Client: Which surface of the target does this nanobody cover?

Consultant: It lies across several strands and neighbouring loops of a phage tail tip protein J-related protein from Pasteurella multocida, possibly one domain of it. Every structure and binding outcome here is a computed prediction, with no measurement behind it.

Client: The target sequence is: MFEPLDTTTATAGLEKVRQVNVQADGDGIALSFETMTKHSAMVKYQIKLYKAGTFYKIYDDLTSPNYKFTGLPDGEYTAEIRAKNEQGQLSEAVTKSFNISFA

The starting nanobody is: EVQLVESGGGLVQAGESLRLSCAASGSISRIFSMGWYRQPPGKQREGVAAIYSNGYTRYAESVKGRFAISKANAKNTVYLQMNSLRPEDTAVYYCKVADDNGFYWGQGTQVTVSS

Predicted starting complex, target first:
């Protein structure tokens, strides 16, 4: 009774994904992450890729906290990862940079 | 600020070896990859070798079997061992680092291979 409910869990906006990791995985790039907010089955994720600073591709309404990019052209990429709630509201982005080297 | 410091370039004769080093310092975050590019005289910069944080490596076809990339995990340092050098390996060699926040380039070190 002395500790109030954690209002950040009940009333806060959608929390950013956590522990974002990118790594080379064979001929592709594996991305994974987690969230500490109570995870509803209706929470989805969005990944925007930028190549050389310009919008490249969007992967929307993903239901898994991981994704493997395959077949990306050589270049420098930045990924923006956001959680999306049932109302379509997006969290702030977490960003990660990675590259595909060319021969 | 992230700084990349390259060393080990110079003038050598064909068939000889050089070892390049590149140390990353400053506000570097979690490194995804480190690598080497080169710009031959009058040509565009081209990829030479890369090493990823998980140890995976890539090489340009023209250097496979002659060059070896490696890293010192605790020092944020990448090396390029260049064996059996040829005149066509003559170029300015650039270190490149990718971390969570972006991409960084060294200022370059000249490698000249005389016949």

Numbering is sequential along each chain. Substitutions are in the nanobody, and the residues they touch are the target's. The first round is R30N+R58F. R30 hydrogen-bonds to N21 and the V22 backbone, while R58 forms a salt bridge with D74 and contacts S101 and F102. What happens?

Consultant: The pair is predicted to weaken binding greatly, and no reliable pose emerges. Losing the arginines' long polar reach may be responsible, but their effects cannot be separated.

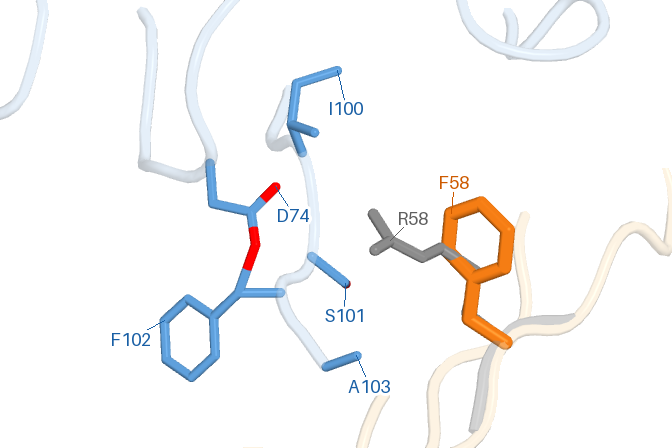
R58F, overlaid on the earlier pose near target D74, S101 and F102, with the old side chain gray, the new one orange and target residues blue. Here and below, any dashes link polar atoms that lie close in one sampled model; the description keeps to bonds found in a majority of the models.

Client: What about A98V, in CDR3? The alanine only grazes target N99.

Consultant: It outperforms the start in silico and becomes the best design so far. Valine rests against target S97, F98 and N99, so its branched side chain probably fills space that alanine leaves empty.

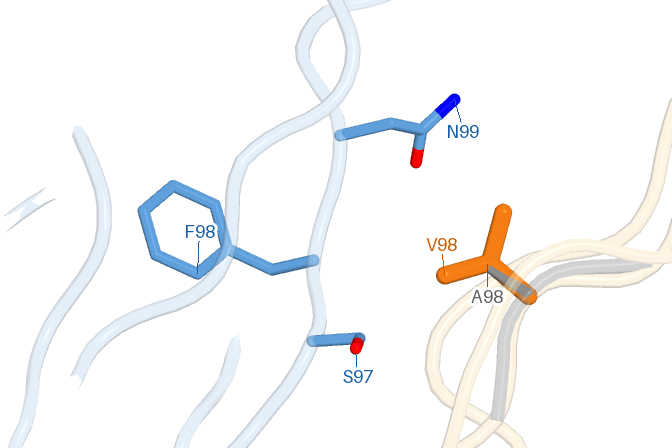
A98V beside target S97, F98 and N99.

Client: And Y59W, where the CDR2 tyrosine brushes target F102?

Consultant: Predicted binding is essentially unchanged, so tyrosine stays. Tryptophan also only brushes F102, suggesting that the larger ring finds little extra to touch.

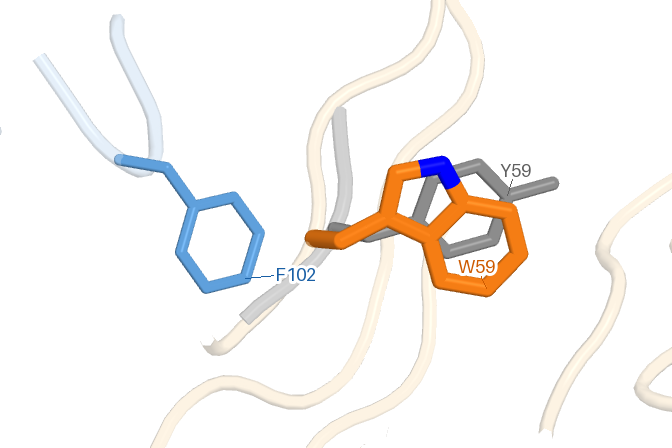
Y59W near target F102.

Client: Next is R30Y+G102Y. R30 hydrogen-bonds to the target's V22 backbone, and G102 uses its backbone to bond with S97.

Consultant: This variant underperforms badly in silico. Y30 hardly reaches N21, Y102 makes no lasting contact, and other contacts rearrange. Either ring might disturb the fit by displacing a hydrogen bond.

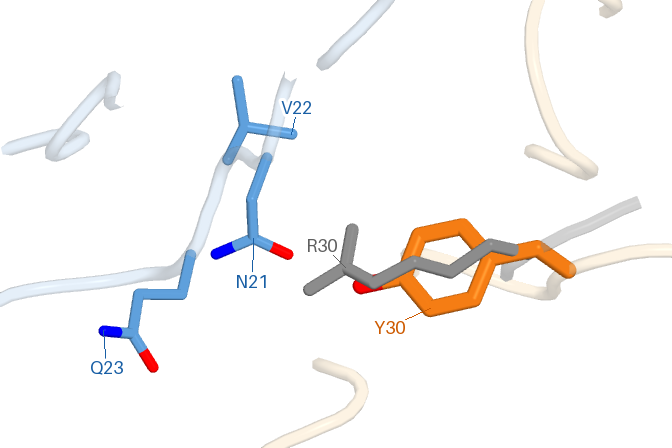
R30Y near target N21, V22 and Q23.

Client: How does N54V fare? This CDR2 asparagine lies against target A24 and hydrogen-bonds to its backbone.

Consultant: It is predicted to bind far more weakly, with no dependable pose. Valine's side chain cannot hydrogen-bond, so it likely leaves that backbone group without a partner.

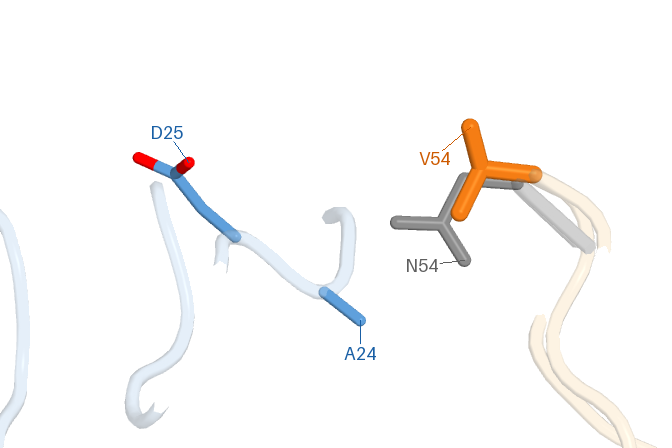
N54V, overlaid on the earlier pose beside target A24 and D25.

Client: And F103Y, whose CDR3 ring sits against target E76, Y77 and S97?

Consultant: The substitution is predicted to weaken binding sharply. Tyrosine keeps E76 and S97 and gains hydrogen bonds to the Y77 and F98 backbones, so the contacts don't explain the loss. Perhaps burying the hydroxyl costs more than those bonds return.

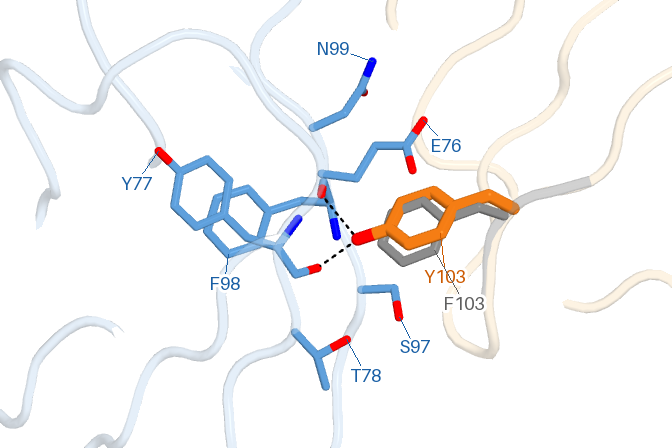
F103Y among target E76, Y77, S97 and F98.

Client: What of A50V+R58K, both in CDR2? A50 skims target S101 and F102, and R58 now presses against both.

Consultant: Together they are predicted to strengthen binding, and they join A98V in the best design so far. V50 still touches lightly, while K58 keeps the packing and adds a hydrogen bond to S101. The slimmer lysine may suit this loop, though neither substitution can claim the gain alone.

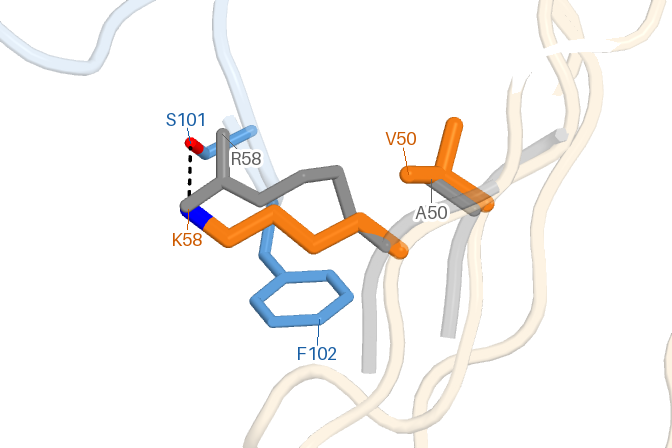
A50V+R58K beside target S101 and F102.

Client: Then comes F32T+D100Y. F32, in CDR1, nestles among target V22, Q23, I29, F98 and N99. D100, in CDR3, forms a salt bridge with target K96 and pairs backbones with S97.

Consultant: Predicted binding is much weaker, and the pose becomes uncertain. Threonine is probably too small for that largely hydrophobic patch, and tyrosine cannot supply the negative charge. Either could matter.

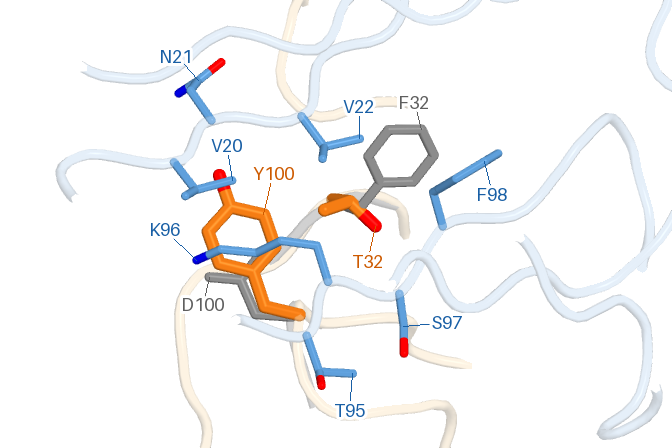
F32T+D100Y, overlaid on the earlier pose near target V22, K96, S97 and F98.

Client: And R30N+Y52N? Here R30 hydrogen-bonds to target N21, while Y52, in CDR2, covers A24 and bonds to the S101 backbone.

Consultant: In silico, it underperforms by a wide margin. N30 merely grazes target K96 and N52 grazes A24. Both asparagines seem too short to reach the former hydrogen-bond partners.

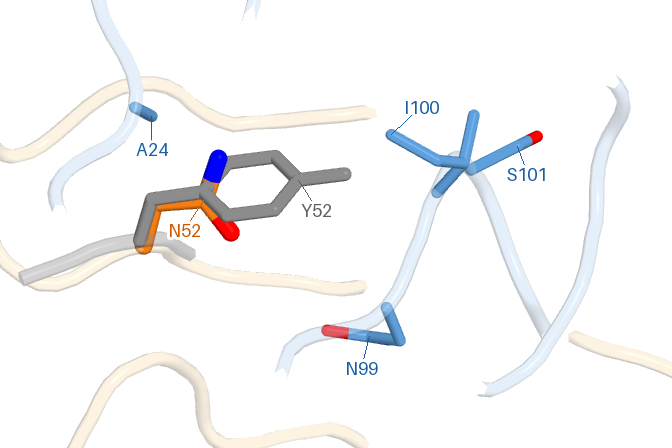
Y52N near target A24 and S101.

Client: What about R30S+F32Y+F103Y? R30 bonds to target N21, F32 occupies the patch around I29 and F98, and F103 contacts E76, Y77 and S97.

Consultant: The trio is predicted to bind far more weakly and yields no trustworthy pose. F103Y already fares poorly alone, so this says little about the other two.

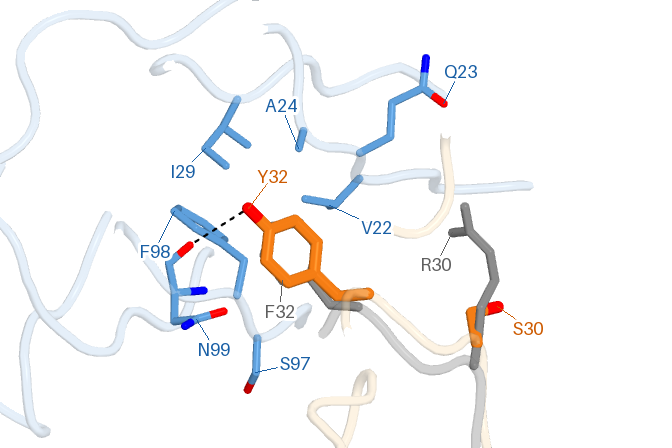
R30S+F32Y near target V22, I29 and F98.

Client: Next is Y56L+Y59W+F103W. Y56, in CDR2, has no consistent contact, Y59 brushes target F102, and F103 still lies on E76, Y77 and S97.

Consultant: This combination is predicted to bind more tightly, and all three enter the best design so far. L56 lightly touches A24 and G26, W59 still brushes F102, and W103 keeps E76 and S97 while trading Y77 for A52. The nanobody's framework Y37 swaps packing on F102 for a hydrogen bond to S101. W103's broader ring may help, and Y59W alone is neutral in the earlier design, but the credit remains shared.

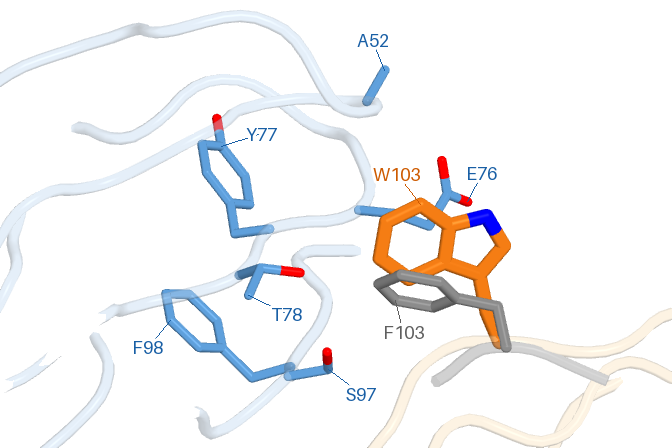
F103W among target A52, E76, Y77 and S97.

Client: How about F32T+D99Q+G102A? F32's patch now includes target A24, D99 in CDR3 grazes S97, and G102 keeps its backbone bond to S97.

Consultant: It heavily underperforms in silico, with no convincing pose. Losing the ring, removing a charge or stiffening the loop at the glycine could each contribute.

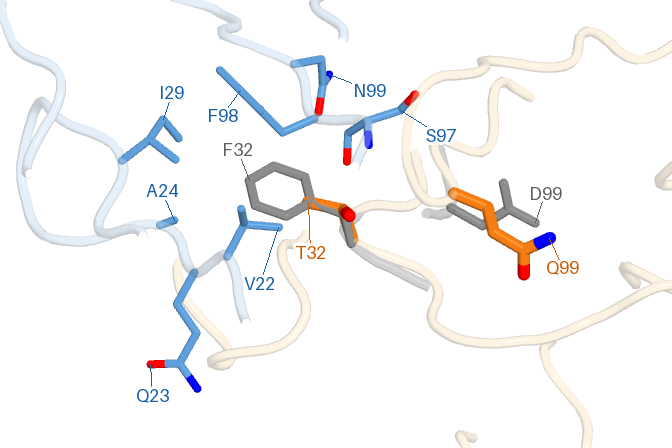
F32T+D99Q, overlaid on the earlier pose near target V22, I29, S97 and F98.

Client: And D99N alone, at that aspartate just touching target S97?

Consultant: It is predicted to weaken binding severely, leaving the pose unresolved. So faint a contact doesn't explain that. The aspartate may help shape CDR3 or contribute charge from a distance.

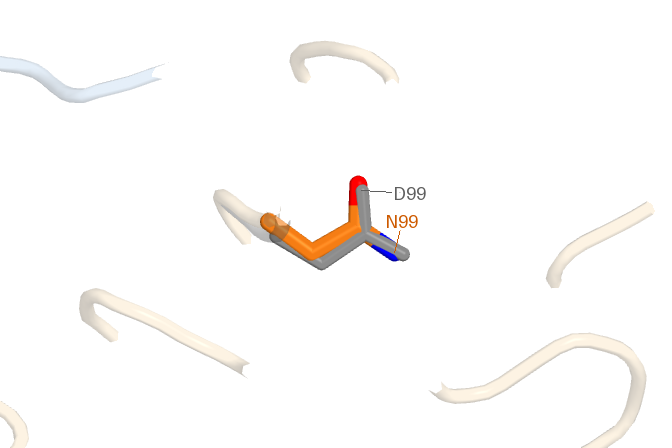
D99N, overlaid on the earlier pose, with no target residue near enough to draw.

Client: What about D100N, at the aspartate that bridges to target K96 and pairs with the S97 backbone?

Consultant: Much weaker binding is predicted, again without a reliable pose. Asparagine is similar in size but neutral, which suggests that the salt bridge matters.

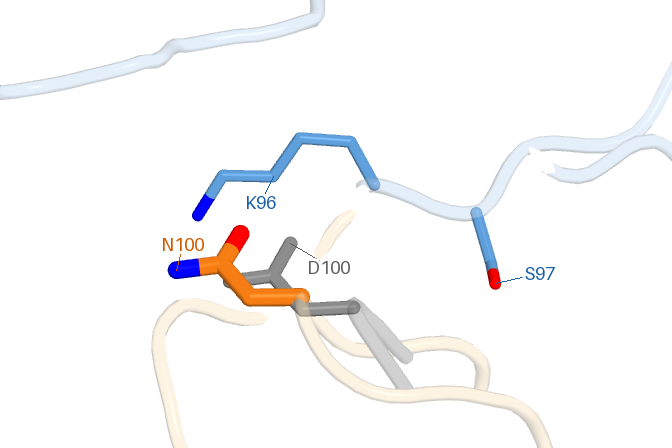
D100N beside target K96 and S97.

Client: Then R30N+K58R+W59Y? R30 now bonds to the target's V20 backbone, near the like charge of target K96. K58 forms a salt bridge with D27 and leans on F102, which W59 brushes.

Consultant: The variant is predicted to bind far more weakly. N30 loses its bond and barely meets target K96. R58 keeps F102 but exchanges the salt bridge for a bond to the G26 backbone, and Y59 still brushes F102. The lost polar contacts are plausible causes.

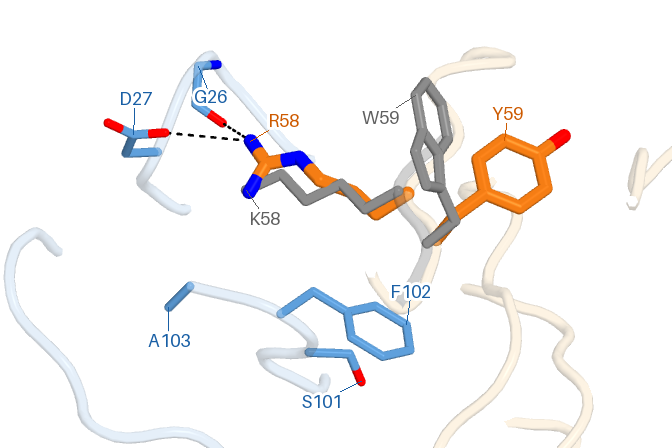
K58R+W59Y near target G26, D27 and F102.

Client: And K58R+W103Y? K58 contacts target D27 and F102, and W103 spans A52, E76 and S97.

Consultant: It underperforms substantially in silico. R58 retains only F102 and Y103 only E76. Arginine apparently misses D27 despite its charge, and tyrosine covers less surface, so both may contribute.

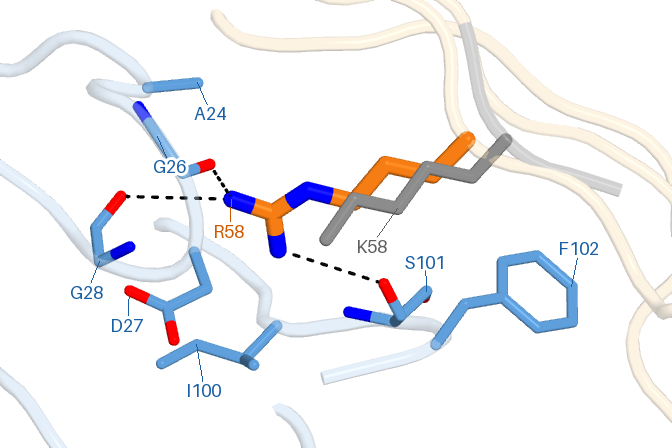
K58R near target D27, S101 and F102.

Client: Which design comes out best overall?

Consultant: The one with A50V+Y56L+R58K+Y59W+A98V+F103W. It far outperforms the start in silico, and its interface is predicted with confidence.

Its sequence is: EVQLVESGGGLVQAGESLRLSCAASGSISRIFSMGWYRQPPGKQREGVAVIYSNGLTKWAESVKGRFAISKANAKNTVYLQMNSLRPEDTAVYYCKVVDDNGWYWGQGTQVTVSS

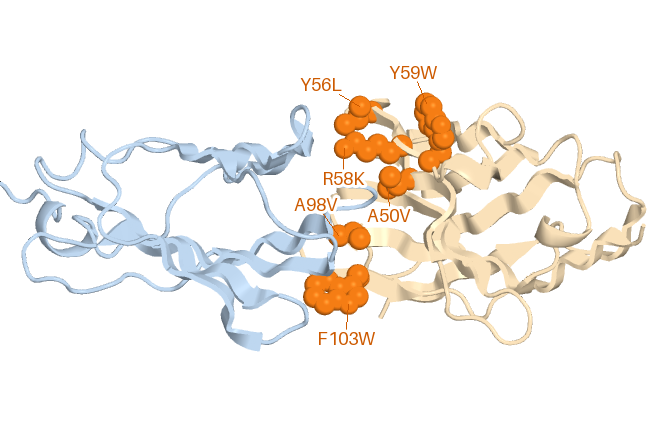
The whole final complex, with the target pale blue, the nanobody pale orange and side chains that differ from the start as orange spheres.

Client: So what does this target want from a binder?

Consultant: The predictions favor a CDR3 lying along the target's K96 to N99 strand. On the nanobody, that means valine at 98 for packing, aspartates at 99 and 100, and a large ring at 103, with tryptophan in the best design. The nanobody's K96 pairs with target E76, and its G102 bonds to S97.

In CDR1 and CDR2, the best design has F32 on the hydrophobic patch, N54 bonded to the target's A24 backbone, and R30 and Y52 reaching backbone partners. Its V50 and K58 meet target F102, with the lysine also pairing with D27. Of these, only position 54 is tested alone.

The predictions most clearly argue against neutralising either aspartate, putting valine at 54 or putting tyrosine at 103. More tentatively, they disfavor replacing R30, F32, Y52 or G102, or restoring arginine at 58.